Shaping a nanobody against ribosomal protein eL30

The target is large ribosomal subunit protein eL30 from a Candidatus Helarchaeota archaeon: MIDVDNAIKIALKTGTVQIGSKKSINLVKNDQGKLVIVANNCPKDILEELRANSKFSDIKIYQYKGSNWDLGFLCGKPFMISTLVVLDPGDSDILKLQEESSN

The starting binder is this nanobody: QVQLVESGGGLVQAGASLRLSCAASGSISSDDIEIMGWYRQAPGKQRELVAAIENILGSTNYADSVKGRFTISRDRAKNMVYLQMNSLKPEDTAVYYCNFAYFRRGEFEASWGQGTQVTVSS

Predicted starting complex, target first:
């Protein structure tokens, strides 16, 4: 059982994480990244775009339990974050969430 | 850096409408803007989300208290965001702030406007 908030923080500090819905969609479109994390209230249009672009890839989508406001705060940003992509987990165990994720 | 200029606030009676505008000044490409939003802060309360629009697809989020009455929109060519506020209530009285989050020099930054007062009388 993993502490998702802590895993995201460690990935941000020691790995490579791209925040932002535009950049996340582009990464998924190019089959880049290992895990997409979406906020619980990520707009449907954005989620559908991510799913449409990931259906033939190995990139899984994990739904975070918090809002995009909570996810922005977790990432130390003064704005909402609906989507982020883990490119390199660093020292985190964030990729264990792939087992709880879908395309 | 990027400066935001809000306009459109004022004093109105309950049931009236107002339209807020926010323009970004400075060198920023529309393609680098991630999300634009309106927040408000009433006296003695914390700043709260009113509405946000994600620039890539135009997807919106609204606070429950304004759903159906307020509409957020943007003009990508002008780097502007708008808030149409219909059926205004006294509880909508607050300072309204716009916020732009944008990508610059390899990372995301945010700017806040100075705020515009909206006062709704009975």
């Amino acid at each position: 059982m993993i502490d998702v908030d802590n895993a995201i923080k460690i990935a941000l500090k020691t790995g490579t994480v791209q925040i932002g819905s535009k950049k996340s969609i582009n990464l998924v479109k190019n089959d880049q990244g290992k895990l997409v994390i979406v906020a619980n209230n990520c707009p449907k249009d954005i989620l559908e775009e991510l799913r449409a672009n990931s259906k033939f890839s190995d990139i899984k989508i994990y739904q975070y339990k918090g809002s995009n406001w909570d996810l922005g705060f977790l990432c130390g940003k003064p704005f909402m974050i609906s989507t982020l992509v883990v490119l390199d987990p660093g020292d985190s165990d964030i990729l264990k969430l792939q087992e709880e994720s879908s395309n | 850096q990027v400066q935001l200029v809000e306009s459109g606030g004022g004093l109105v009676q309950a049931g009236a409408s107002l339209r807020l505008s926010c323009a970004a000044s400075g060198s920023i490409s529309s393609d680098d803007i991630e999300i634009m939003g309106w927040y408000r802060q009433a006296p003695g309360k914390q700043r709260e989300l009113v509405a946000a629009i994600e620039n890539i697809l135009g997807s919106t989020n609204y606070a429950d208290s304004v759903k159906g009455r307020f509409t957020i929109s943007r003009d990508r060519a002008k780097n502007m965001v708008y808030l149409q506020m219909n059926s205004l209530k006294p509880e909508d009285t607050a300072v309204y702030y716009c916020n732009f989050a944008y990508f610059r020099r390899g990372e995301f930054e945010a700017s806040w406007g100075q705020g515009t007062q909206v006062t709704v009388s009975s």

The target site combines a lysine-bearing helix (S21, K22, K23), a patch around P43, D45 and I46, and a largely nonpolar stretch (P78, F79, M80) with W69 nearby. The binder meets it with all three CDR loops and some framework. Numbering runs sequentially along each chain, without an antibody scheme.

Every structure here is computed, and every binding outcome is a prediction from a modeled interface, not a measurement. Each trial mutates the binder's working design, the best one so far.

What does E109R do in CDR3? It is predicted to destabilize the complex greatly, leaving no reliable pose. The glutamate only grazes target F79, so its contacts do not explain the loss.

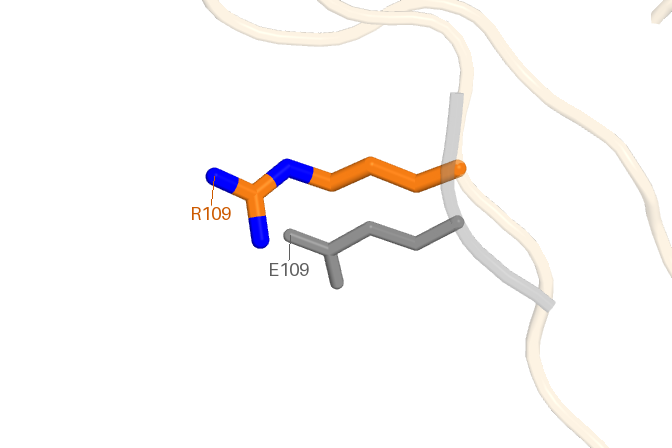
E109R has no target residue near enough to draw; close-ups show old side chains in gray, new ones in orange and target residues in blue. Only one of the repeated predictions is pictured each time, with dashes for its possible hydrogen bonds; the text goes by what most predictions agree on, which may be fewer bonds.

How does L57R fare in CDR2? Strong destabilization is predicted, and the binder cannot be placed with confidence. Leucine rests against target D45 and I46. Arginine could in principle pair with the aspartate, but probably makes a poor partner for the isoleucine.

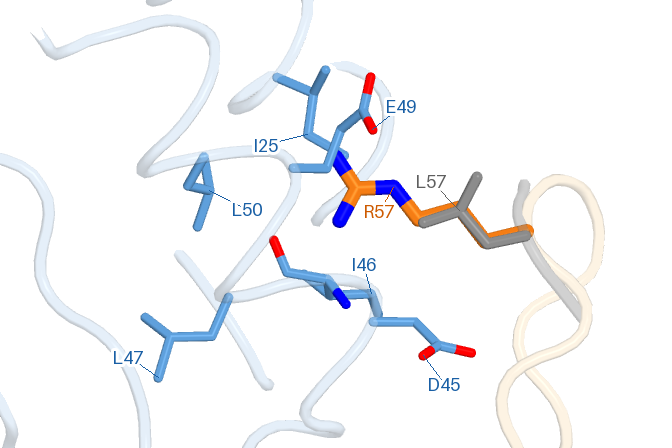
L57R is overlaid on the earlier pose near target D45, I46 and E49.

What follows from combining S59N, F103L and E109T? Together they are predicted to destabilize the complex severely. The original residues lie against target P43 and I46, lean on K23 and brush F79, respectively. No dependable pose remains, and the blame cannot be divided.

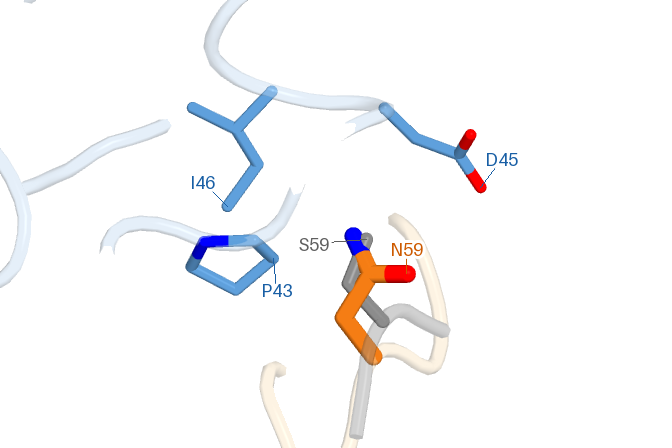
S59N is shown with target P43, D45 and I46.

What about S59R alone? The complex is predicted to be much less stable, with its arrangement uncertain. This CDR2 serine fits against target P43 and I46, where a long, charged side chain may lack room.

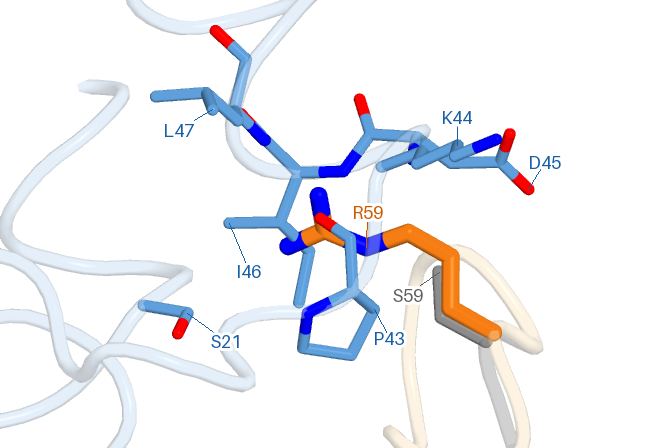
S59R is overlaid on the earlier pose near target P43, D45 and I46.

How does L57A compare with the working design? It is predicted to destabilize the complex sharply and yields no trustworthy pose. Alanine stays nonpolar but has little of leucine's reach toward target D45 and I46, suggesting that size matters here too.

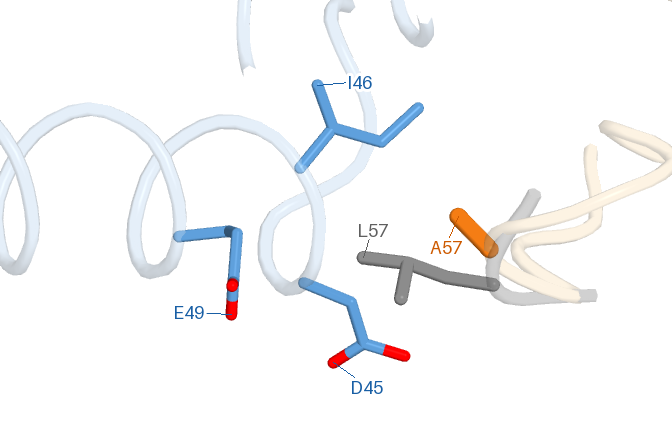
L57A is overlaid on the earlier pose near target D45, I46 and E49.

What happens with S59Y? The prediction is heavy destabilization, without a settled pose. Tyrosine keeps a hydroxyl but adds a ring beside target P43 and I46. Every replacement tried here is larger than serine, so crowding is a plausible cause.

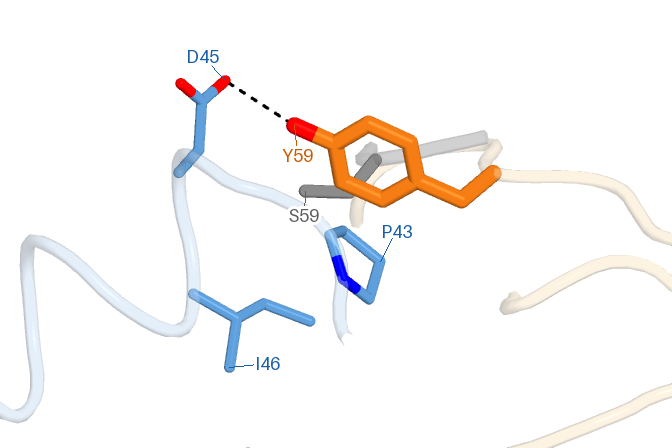
S59Y appears beside target P43, D45 and I46.

What do I35W, A101T and F103S do together? They are predicted to destabilize the complex greatly, and the pose becomes unreliable. The set adds bulk at the contacts with target M80 and F79 and removes the ring lying on K23. Any of these changes could be responsible.

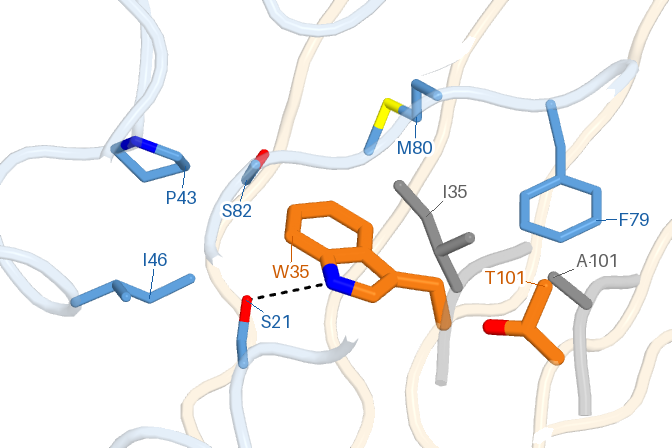
I35W and A101T are shown with target residues including F79 and M80.

What is the effect of A101V in CDR3? A large loss of stability is predicted, with no convincing pose. Alanine's methyl group sits against target F79, and a branched side chain may be too wide for that fit.

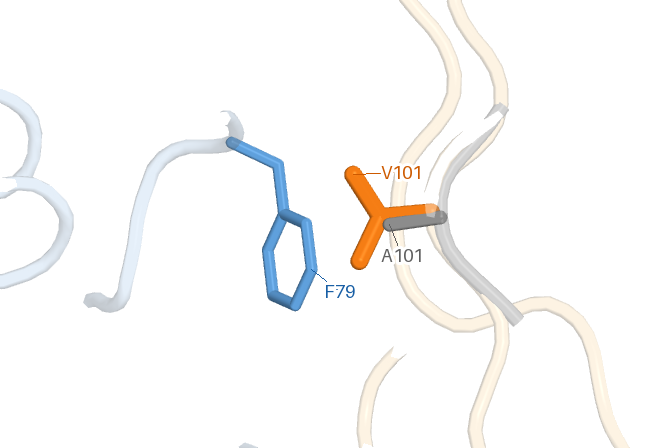
A101V is overlaid on the earlier pose beside target F79.

And F103V, in the same loop? This mutation is predicted to destabilize the complex markedly, leaving the binder's position unresolved. Phenylalanine lies against target K23, and a broad ring probably covers lysine's hydrocarbon stem better than a short valine can.

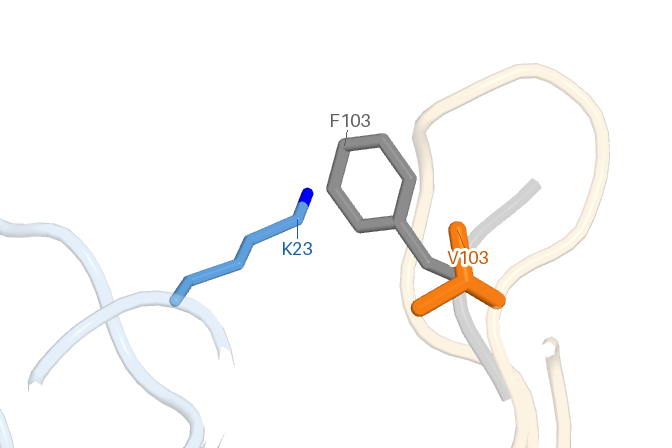
F103V is shown next to target K23.

How do D31E, E54P and N61S fare as a set? Severe destabilization is predicted, and no credible pose emerges. Binder D31 forms a salt bridge with target K22, E54 hydrogen-bonds to target S21 and S82, and N61 bonds to target N68. All these polar links are put at risk at once, so no single cause stands out.

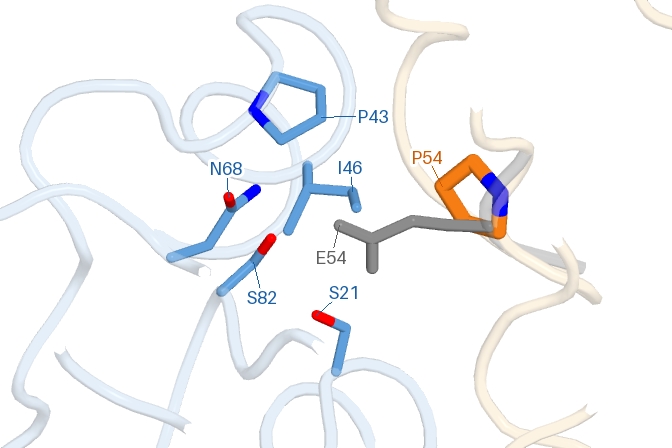
E54P is overlaid on the earlier pose near target S21, P43, I46 and S82.

What does N99I do at the base of CDR3? It is predicted to destabilize the complex, though less drastically. Asparagine skims target P78 and F79, while isoleucine skims only P78. Binder Y39 and W112 gain contacts with target P78, and binder N61 with M80, but binder S59 leaves target I46. These mixed shifts offer no clear explanation, and the starting sequence remains the working design.

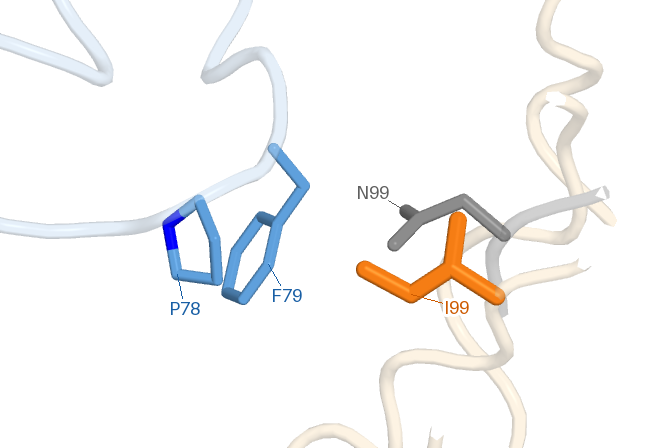
N99I appears with target P78 and F79.

What comes of I35N in CDR1? It is predicted to stabilize the complex and enters the working design. Asparagine keeps isoleucine's contact with target M80 and adds a hydrogen bond to its backbone, so a nonpolar residue can evidently offer a polar foothold. Binder W112 now touches target W69 and bonds to the P78 backbone, and binder A110 reaches P78. These gains seem to outweigh the lost bond between binder E54 and target S21.

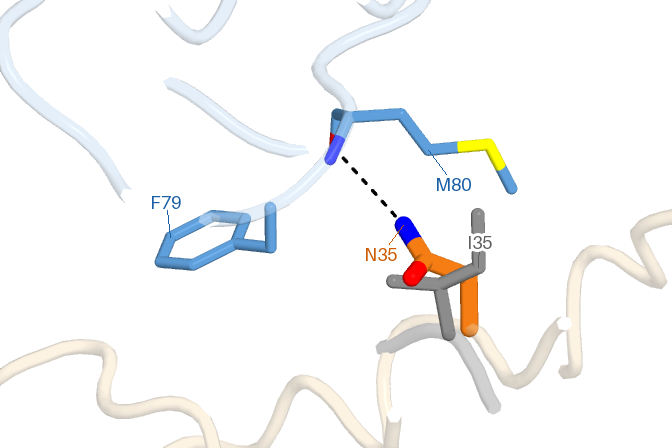
I35N is shown with target F79 and M80.

What happens when E109D is added? The complex is predicted to be strongly destabilized, although the charge is unchanged. Aspartate grazes target F79 just as glutamate does. Binder E34 gains contact with target S21, but binder A110 loses target P78 and W112 loses target W69. An indirect effect on CDR3 is possible, though unproven.

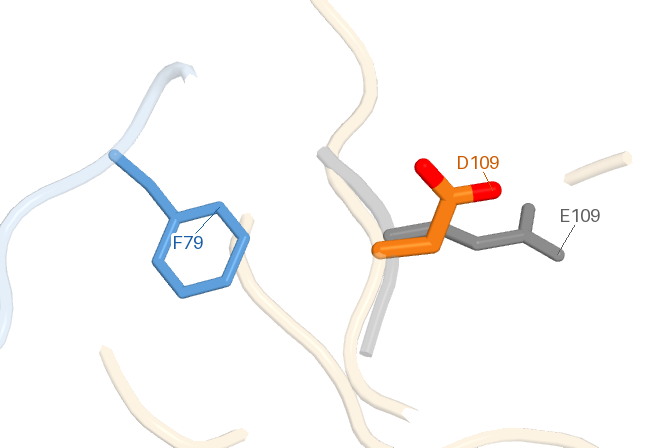
E109D appears beside target F79.

How does E34L fare in CDR1? It is predicted to destabilize the complex greatly, with no reliable pose. Glutamate lies against target G20 and accepts a hydrogen bond from the S21 backbone. Leucine's side chain cannot make that bond, which likely explains the loss.

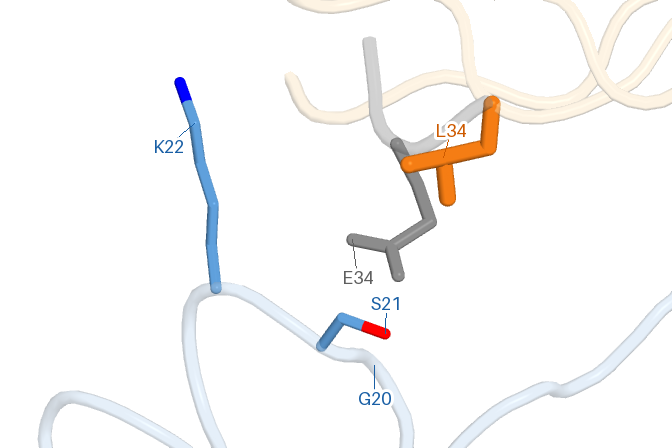
E34L is shown with target G20, S21 and K22.

What about E54L in CDR2? Major destabilization is predicted, and the placement becomes uncertain. Glutamate touches target P43 and I46 while hydrogen-bonding to S82. Leucine might suit the nonpolar neighbors, but would leave the serine without its partner.

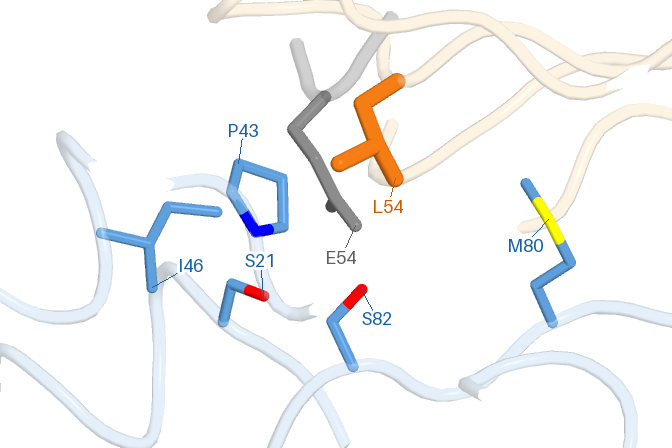
E54L appears among target S21, P43, I46, M80 and S82.

What results from L57F, F103Y and F108V together? The trio is predicted to stabilize the complex, and all are carried forward. Binder F57 keeps target D45 and I46 and extends to E49. Binder Y103 retains a ring on target K23, reaches K22 and hydrogen-bonds to the K23 backbone. The smaller V108 gives up target K23 but holds I19 and F79. Elsewhere, binder E34 gains contact with target S21 and a bond to the K22 backbone, while binder A110 loses target P78. No mutation can be credited alone.

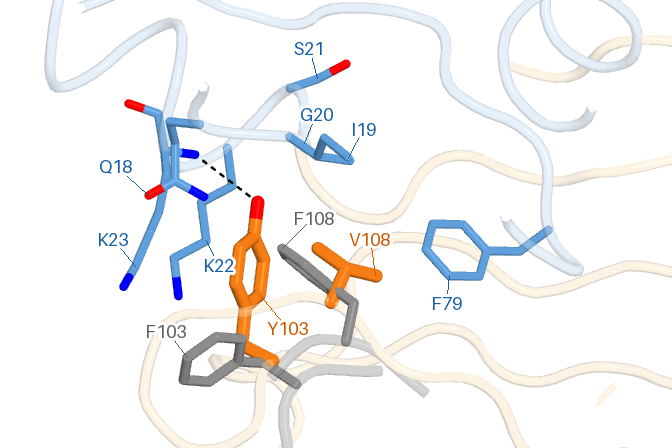
F108V and F103Y are shown with target residues including I19, K22, K23 and F79.

What does I56Y do in CDR2? It is predicted to destabilize the complex and is not kept. Isoleucine touches target K22 and I46. Tyrosine keeps K22, reaches I25 and hydrogen-bonds to K29, but abandons I46, a contact that may be worth more than the new ones.

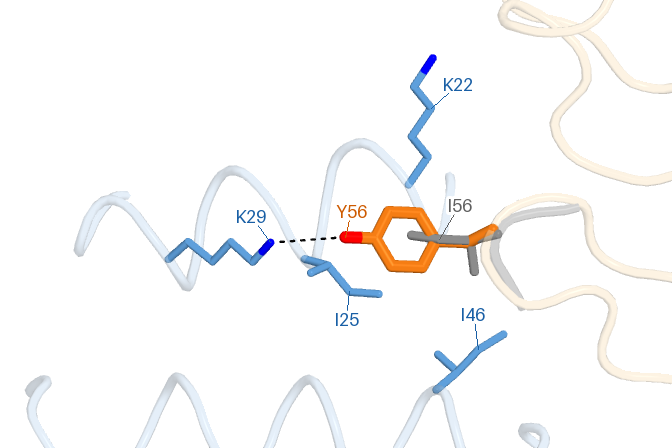
I56Y appears with target K22, I25, K29 and I46.

How does N55D fare next door? Stabilization is predicted, and the mutation joins the working design. Asparagine has no persistent target contact, whereas the similarly sized aspartate meets target K22 in a salt bridge, the likely source of the gain. The backbones of binder I33 and R47 also form hydrogen bonds to target K22 and W69, respectively, and binder I56 reaches target I25.

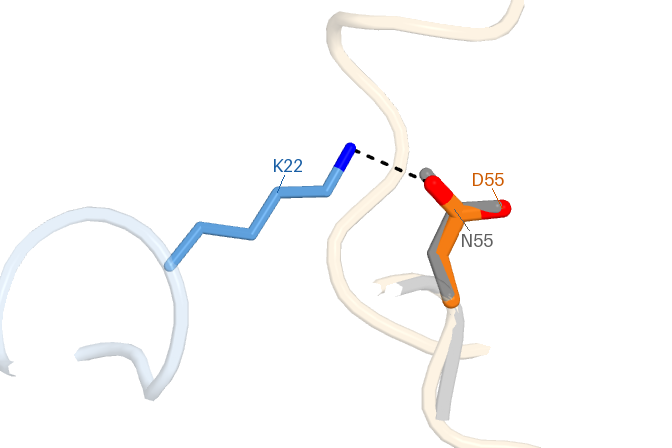
N55D is shown beside target K22.

The best design carries I35N, N55D, L57F, F103Y and F108V, and its confidently modeled complex is predicted to be far more stable than the starting one: QVQLVESGGGLVQAGASLRLSCAASGSISSDDIENMGWYRQAPGKQRELVAAIEDIFGSTNYADSVKGRFTISRDRAKNMVYLQMNSLKPEDTAVYYCNFAYYRRGEVEASWGQGTQVTVSS

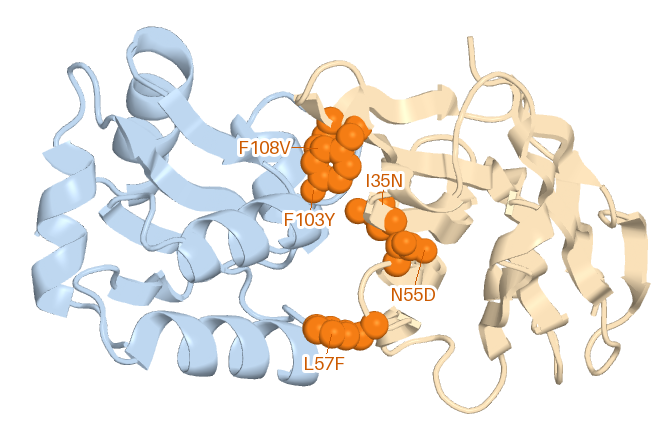
The final complex shows the target in pale blue, the binder in pale orange and the changed side chains as orange spheres.

What, then, does this target want? At its lysine-bearing helix, the predictions favor acidic and hydrogen-bonding partners: binder E34 for the S21 and K22 backbone, D55 for the K22 charge, and an aromatic ring at 103 along K23. The backbones of binder D31 and I33 also hold target K22, although binder R76 leaves a like charge nearby.

Around target I46, they favor isoleucine at binder position 56, a large nonpolar residue at 57, a small serine at 59, and glutamate at 54 to bond with target S82. Along target P78 to M80, they favor asparagine at 35 for the M80 backbone and a compact alanine at 101 against F79, supported by V108 and A110. Framework residues Y39 and W112 cover target W69.

The predictions argue against enlarging binder positions 59 or 101, shrinking 57 or 103, putting arginine at 57, or trading the glutamates at 34 and 54 for leucine. They also favor leaving binder N99 and E109 alone, even though both make only faint contact with the target.